Biochemist: Which surface of the target does this nanobody cover?

Structural biologist: Mostly a group of strands and their adjoining loops, with a helical segment alongside. The target is a GntR family transcriptional regulator from Alphaproteobacteria. All structures and outcomes here come from computed models and comparisons between them, not from measurements.

Biochemist: The target sequence is: METINRTSAEPYYLQLARILENQIKSGKFKAGDRVPGETELCRSFDLARSTVRETLRALEQQRLIRMVPRRGAYVNDPNDNQWKLQVTQGFLETEAHSPDRSIDTAVIQSGFEPLPSFASKALGLNDGERGFVLERVRHIDGKAAMHSTNYLPADVGAVLIGKPVLEGKASLNQTLRQAGFSIFAARREVAAIAAPADTAKELGLARGAPVLLIQSTSRGEDGRPFDFYRSFVRSDVVTISVDAEAHGEPARGDA

The starting nanobody is: EVQLVESGGRLVRTGGSLRLSCAASGLTSDSYVMSWFRQAPGKEREVVADISMKFGTTWHADFVKGRFTISRDNAKNTVYLQMNSLKPEDTAVYYCARRDLRGSGYYDHWGQGTQVTVSS

Computed backbone of the complex, before any changes:
Amino acid sequence: METINRTSAEPYYLQLARILENQIKSGKFKAGDRVPGETELCRSFDLARSTVRETLRALEQQRLIRMVPRRGAYVNDPNDNQWKLQVTQGFLETEAHSPDRSIDTAVIQSGFEPLPSFASKALGLNDGERGFVLERVRHIDGKAAMHSTNYLPADVGAVLIGKPVLEGKASLNQTLRQAGFSIFAARREVAAIAAPADTAKELGLARGAPVLLIQSTSRGEDGRPFDFYRSFVRSDVVTISVDAEAHGEPARGDA
Amino acid sequence: EVQLVESGGRLVRTGGSLRLSCAASGLTSDSYVMSWFRQAPGKEREVVADISMKFGTTWHADFVKGRFTISRDNAKNTVYLQMNSLKPEDTAVYYCARRDLRGSGYYDHWGQGTQVTVSS
């Protein structure tokens, strides 16, 4: 049984955060469970309210819990089918580290070809310039979830040759990162549309069924676009999410 | 089975024009690239132009840009190479080839070739 070590130099709120983190990781608190409230934690650990509040804030910053106004703190589900657009990681990269989830990727086509105009424009390439096209369909727990196509400049696409990503067995973003193409910035746009015929066919949808279209252009540190994609997403299978926080506020000197 | 048959190669004068055809049969999808290659005597085979059958987008090698145009007629399953402003260095056997994007990504079918000769 873990307790607060009051003779340690480690701040009490960090000790309590580790205790609660261990209880979450061990499964004592499951996804969706309510974490004990401030009053209970204060009493159980003989700690000041400010210490307990700081503990819960630290766990929320680590994404281990979420604070629900008027309801309390709840354990996050690390296996939820959520595509978080505010991070540089892609959907598969995030979900590939979730052992309770079956994600199957089928590569529909891959290879070099003259890029369509919308892709060459997004990548800052000449019209008809050859690039690498990677088309994939992903299933989550047997359900068709998304139909995605990535368009890459030819030199970027060349690093994929012979890699497991072309067999649907690896993350594209991770493969590109290992070859020196890391996302420094990305612009992502979401729209609701009627599924194109090929998407409806690949996802097992009625013609014209609603899907979310996510378009993204990723750039490296040098500002060069190196990955443009279109993903057609079944919103009944995958939730698109953004966690909004007050990040990057200047430090304020309290008097 | 996929078969590719080129036609249209002949002798032309410098500055002349010629259209090559590649008739394809046995195709089951549009997930492939059709390419024109050429091979001059004693030289390596080189790609001249590509067309994405899915997107219809074309690419041309720099040495033929502005002079050659790849195109297609999907109803006839035929790919063309329009060759204008021909030069003696364009003399070669011209091949069409298919690269299947749903498979290995290699050129898996080749035509037998058609001879183009450009005289001064």

How does W59E look for binding?

Structural biologist: Poor; predicted binding deteriorates sharply. The binder's Trp59, in CDR2, rests against the target's Pro114 and Arg130. Glutamate could in principle pair with that arginine, but the mutant cannot be placed reliably. I infer that a charge is no substitute for the broad ring.

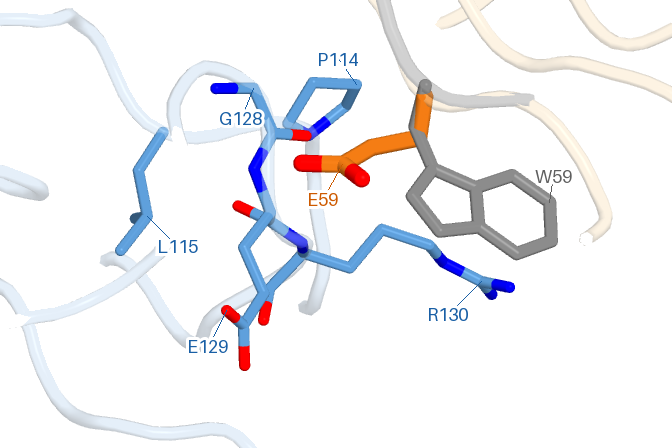
W59E laid onto the earlier pose, with the old side chain gray, the new one orange, and target residues including Pro114 and Arg130 blue. Throughout, dashed lines are the polar contacts of just the one model drawn; the discussion ignores those that don't recur across predictions.

Biochemist: Does D50W weaken the interaction between the binder and the target?

Structural biologist: Yes, it is predicted to weaken it greatly. Asp50 in CDR2 touches the target's Pro114 and forms a salt bridge with its Arg130. With tryptophan, no convincing arrangement emerges. Lost charge, added bulk or both could be responsible.

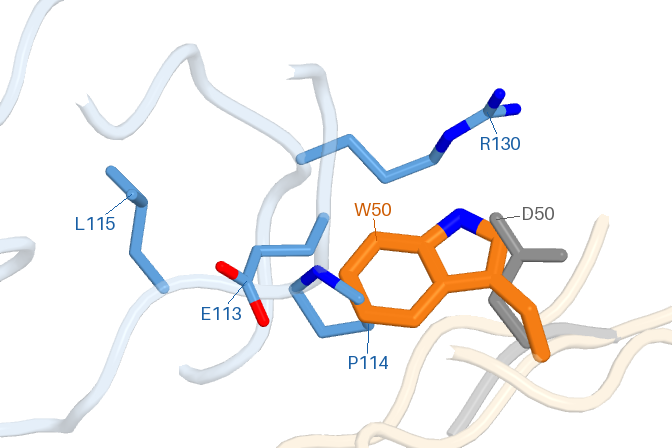
D50W laid onto the earlier pose, near target residues Glu113, Pro114, Leu115 and Arg130.

Biochemist: What happens to binding if we go with L101H?

Structural biologist: It gets much weaker in the model. Leu101 in CDR3 lies against the target's Gln109 and Gly111, while its backbone hydrogen bonds to that of Ser110 between them. The histidine mutant has no dependable pose. A rigid, polar ring may fit this stretch of strand less well than leucine.

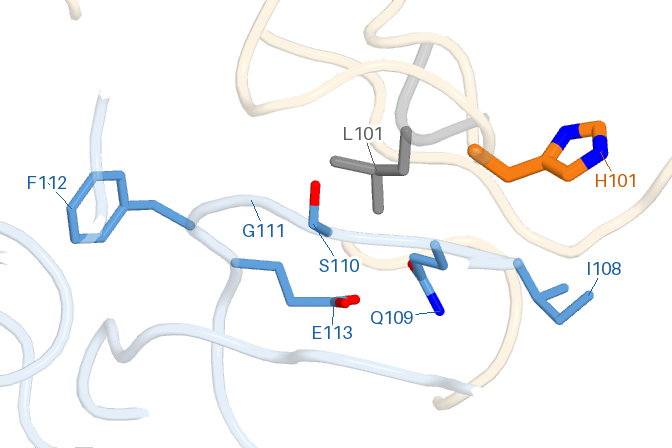
L101H beside the target segment from Ile108 to Glu113.

Biochemist: Suppose we introduce L101S instead. What happens to binding?

Structural biologist: Predicted binding decreases steeply, and the placement is again uncertain. Serine has the same backbone groups to offer the target's Ser110, but little surface for Gln109 and Gly111. Both replacements suggest that leucine's nonpolar packing helps hold the backbone pairing in place.

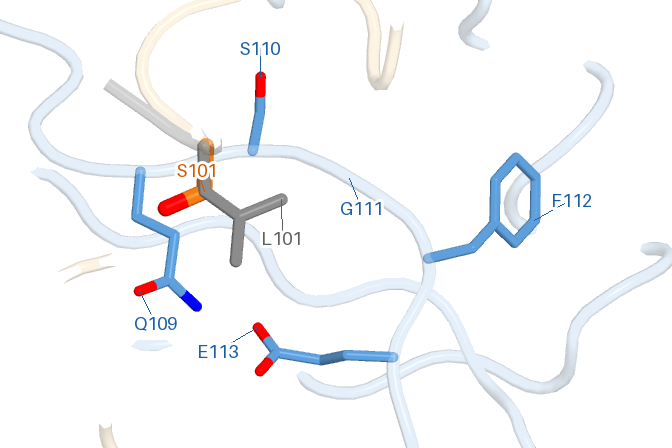
L101S beside the target segment from Gln109 to Glu113.

Biochemist: Is the S31H mutant an improvement over the template, our best design so far?

Structural biologist: Yes, a predicted improvement over the starting nanobody. Ser31 in CDR1 only grazes the target's Gln109, whereas histidine packs against it, probably thanks to its longer reach. The S31H mutant becomes the template.

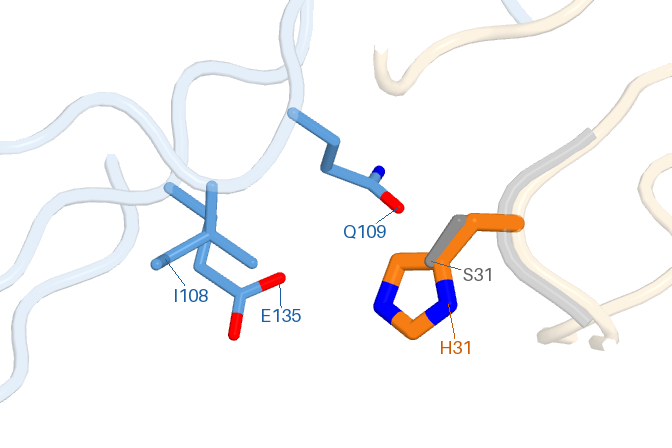
S31H with target residues Ile108, Gln109 and Glu135.

Biochemist: How does L101S look on this new template?

Structural biologist: Poor; modelled binding falls a long way here too. The binder's Leu101 was still making the same contacts with the target's Gln109, Ser110 and Gly111, and serine leaves no trustworthy pose. His31 in CDR1 apparently cannot compensate, so leucine stays.

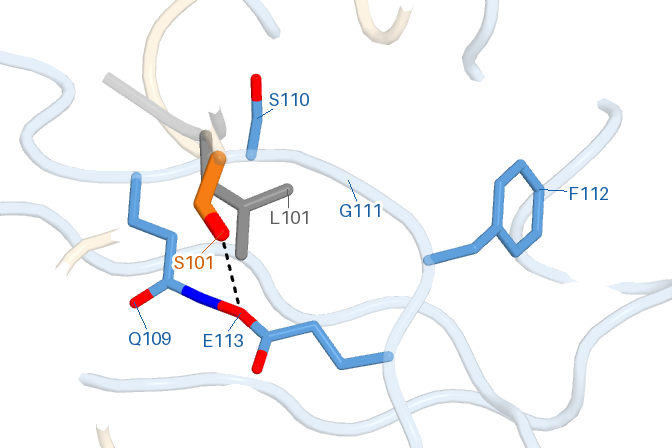
L101S with target residues including Gln109, Ser110 and Gly111.

Biochemist: Does D50S weaken the interaction?

Structural biologist: Yes, severely, according to the prediction, and the complex becomes ill defined. Serine is small, so crowding cannot readily explain both this and D50W. Both remove the carboxylate that pairs with the target's Arg130, beside Pro114, which makes that salt bridge the likely common factor.

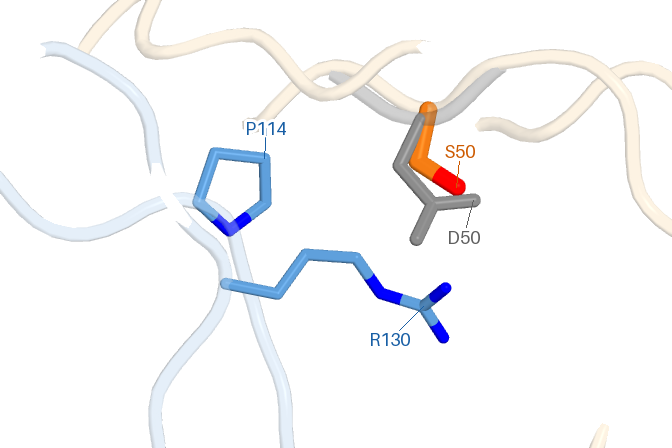
D50S laid onto the earlier pose, with target residues Pro114 and Arg130.

Biochemist: What happens if we go with T57I?

Structural biologist: Binding is expected to get far weaker. In the template, Thr57 of CDR2 nestles against the target's Pro114 and Leu115 and hydrogen bonds to their backbone. The mutant finds no settled position. Isoleucine puts an ethyl group where the hydroxyl was, which probably costs hydrogen bonding and may crowd the target's loop.

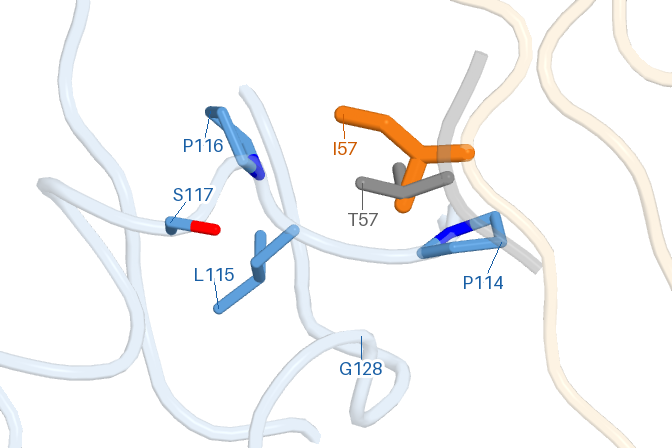
T57I near target residues including Pro114, Leu115 and Pro116.

Biochemist: Say we introduce F55M. What happens to binding?

Structural biologist: Computed binding decreases markedly. Phe55 in CDR2 sits against the target's Glu113, Pro116 and Tyr151. Methionine is hydrophobic too, yet gives no reliable pose. My reading is that proline and tyrosine are better matched by a flat aromatic ring than by a flexible chain. The template still carries only S31H.

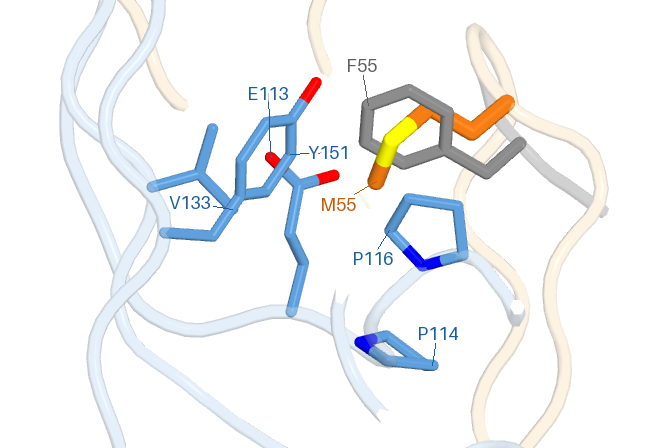
F55M among target residues including Glu113, Pro116, Val133 and Tyr151.

Biochemist: Is the T57S mutant an improvement over the template?

Structural biologist: Yes, the model makes it an improvement. The binder's Ser57 keeps the packing and backbone hydrogen bond with the target's Pro114, but gives up threonine's contacts with Leu115. Those contacts don't explain the gain. Taken with T57I, it suggests that a small side chain with a hydroxyl suits this spot. T57S joins S31H in the template.

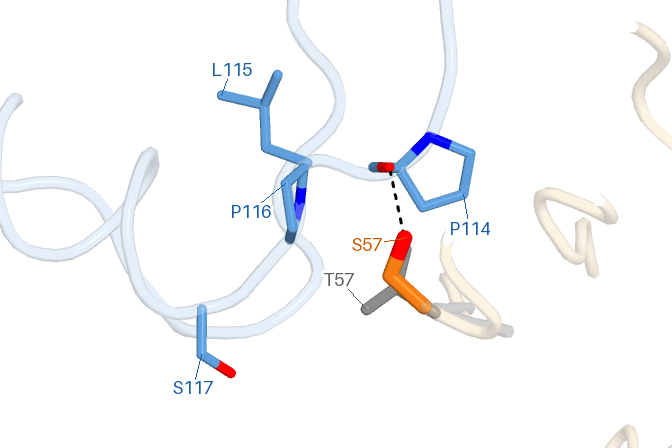
T57S beside target residues Pro114, Leu115, Pro116 and Ser117.

Biochemist: How does S104G look for binding?

Structural biologist: Unremarkable, with predicted binding about the same. Neither serine nor glycine at this CDR3 position makes a lasting contact with the target, which probably accounts for the indifference. The template keeps Ser104.

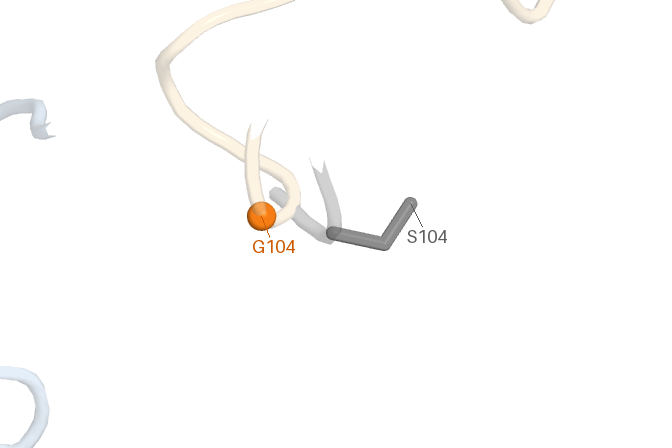
S104G, with no target residue near enough to be drawn.

Biochemist: Does H31R weaken the interaction?

Structural biologist: No, the modelled interaction tightens. In the current template, His31 of CDR1 packs against the target's Gln109 and hydrogen bonds to it. Arginine loses that hydrogen bond but keeps the packing, extends it to Ile108, and forms salt bridges with the target's Glu135, Asp198 and Glu202. A long, positive side chain seems well suited to reaching this acidic cluster. H31R is carried forward.

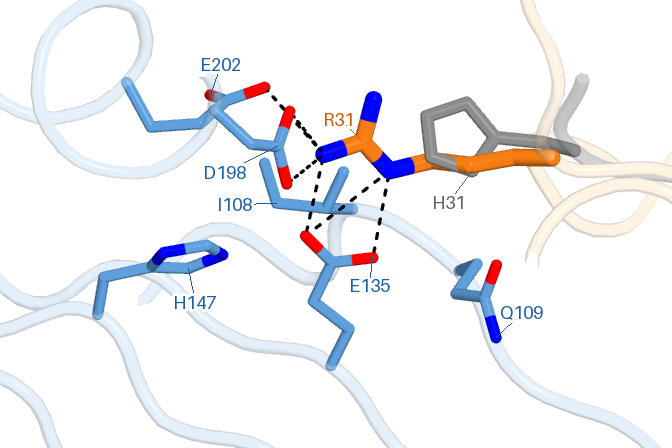
H31R with target residues including Ile108, Gln109, Glu135, Asp198 and Glu202.

Biochemist: What happens to binding if we go with S57E+L101S?

Structural biologist: It gets much weaker in the prediction, and the nanobody sits differently. In CDR2, Glu57 trades serine's contacts with the target's Pro114 for packing and a salt bridge with Lys201. In CDR3, Ser101 leaves the target's Gln109 to Gly111 stretch, pairs its backbone with those of Ala197 and Asp198, and also hydrogen bonds to Asp198. New contacts in another pose need not mean a better interface. L101S was damaging alone on earlier templates and may be enough to explain this, but the share of S57E is unknown. Neither is kept.

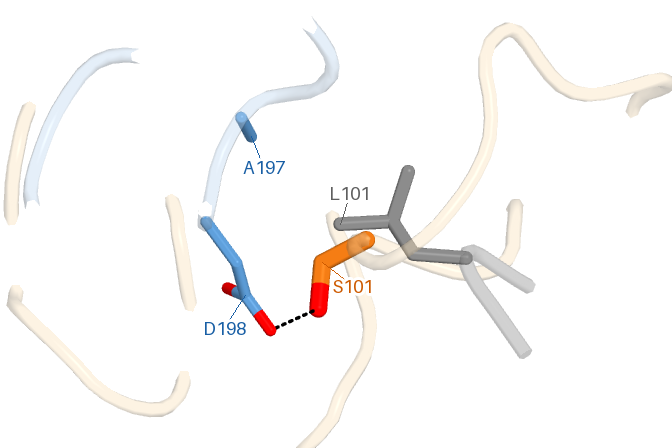
L101S with target residues Ala197 and Asp198, the old binder laid onto the new pose.

Biochemist: Suppose we introduce M53G+K54R. What happens to binding?

Structural biologist: Predicted binding increases. Both replacements are in CDR2, where neither Met53 nor Gly53 touches the target consistently. The template's Lys54 forms salt bridges with the target's Glu135 and Asp198. Arginine keeps the bridge to Glu135, packs against it and hydrogen bonds to the target's Thr149, while letting go of Asp198. The binder's Arg31 also loses its packing against the target's Ile108. The broader guanidinium group may help, or glycine may let the loop adjust, but neither replacement appears alone, so neither can take the credit. Both are kept.

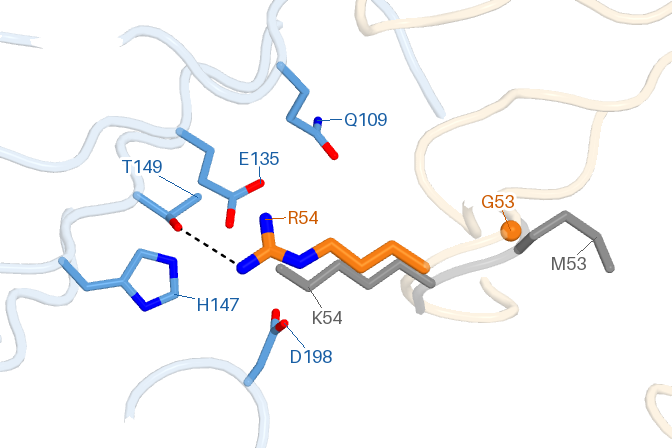
M53G+K54R with target residues including Glu135, Thr149 and Asp198.

Biochemist: Which design comes out best overall?

Structural biologist: That one, which is S31R+M53G+K54R+T57S relative to the start. It is predicted to bind far better than the starting nanobody, and its interface is modelled with confidence.

Its sequence is: EVQLVESGGRLVRTGGSLRLSCAASGLTSDRYVMSWFRQAPGKEREVVADISGRFGSTWHADFVKGRFTISRDNAKNTVYLQMNSLKPEDTAVYYCARRDLRGSGYYDHWGQGTQVTVSS

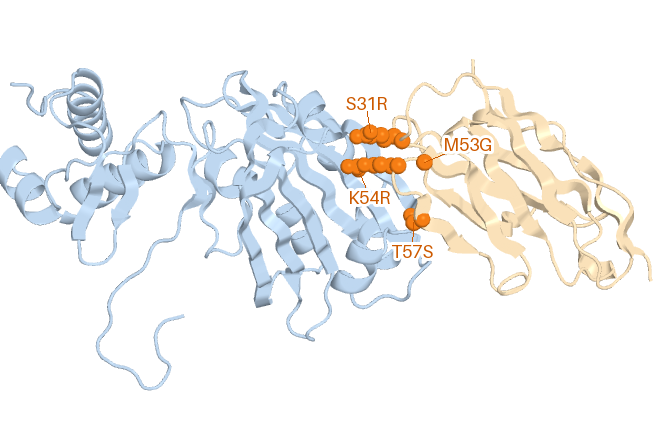
The whole final complex, with the target pale blue, the binder pale orange, and side chains that differ from the start as orange spheres.

Biochemist: So what does this target want from a binder?

Structural biologist: The predictions favor long, positive side chains facing its acidic patch. The binder's Arg31 ends up paired with the target's Glu135 and Asp198, and its Arg54 meets Glu135 and Thr149, though Arg54 is supported only together with Gly53.

Around the target's Pro114 and Arg130, they favor a carboxylate at binder position 50, a small hydroxyl side chain at 57 and tryptophan at 59. Position 55 does better with an aromatic ring, which in the final design lies against the target's Glu113, Pro116, Val133 and Tyr151. Position 101 suits leucine, along the target's Gln109 to Gly111. The binder's Val33 and Ser52 also contact the target's Glu113, and its Arg99 bonds to the backbone of the target's Phe112, but no mutant tests their importance.

The predictions argue against removing the charge at binder position 50, swapping the rings at 55 and 59 for methionine and glutamate respectively, putting isoleucine at 57, or making 101 polar.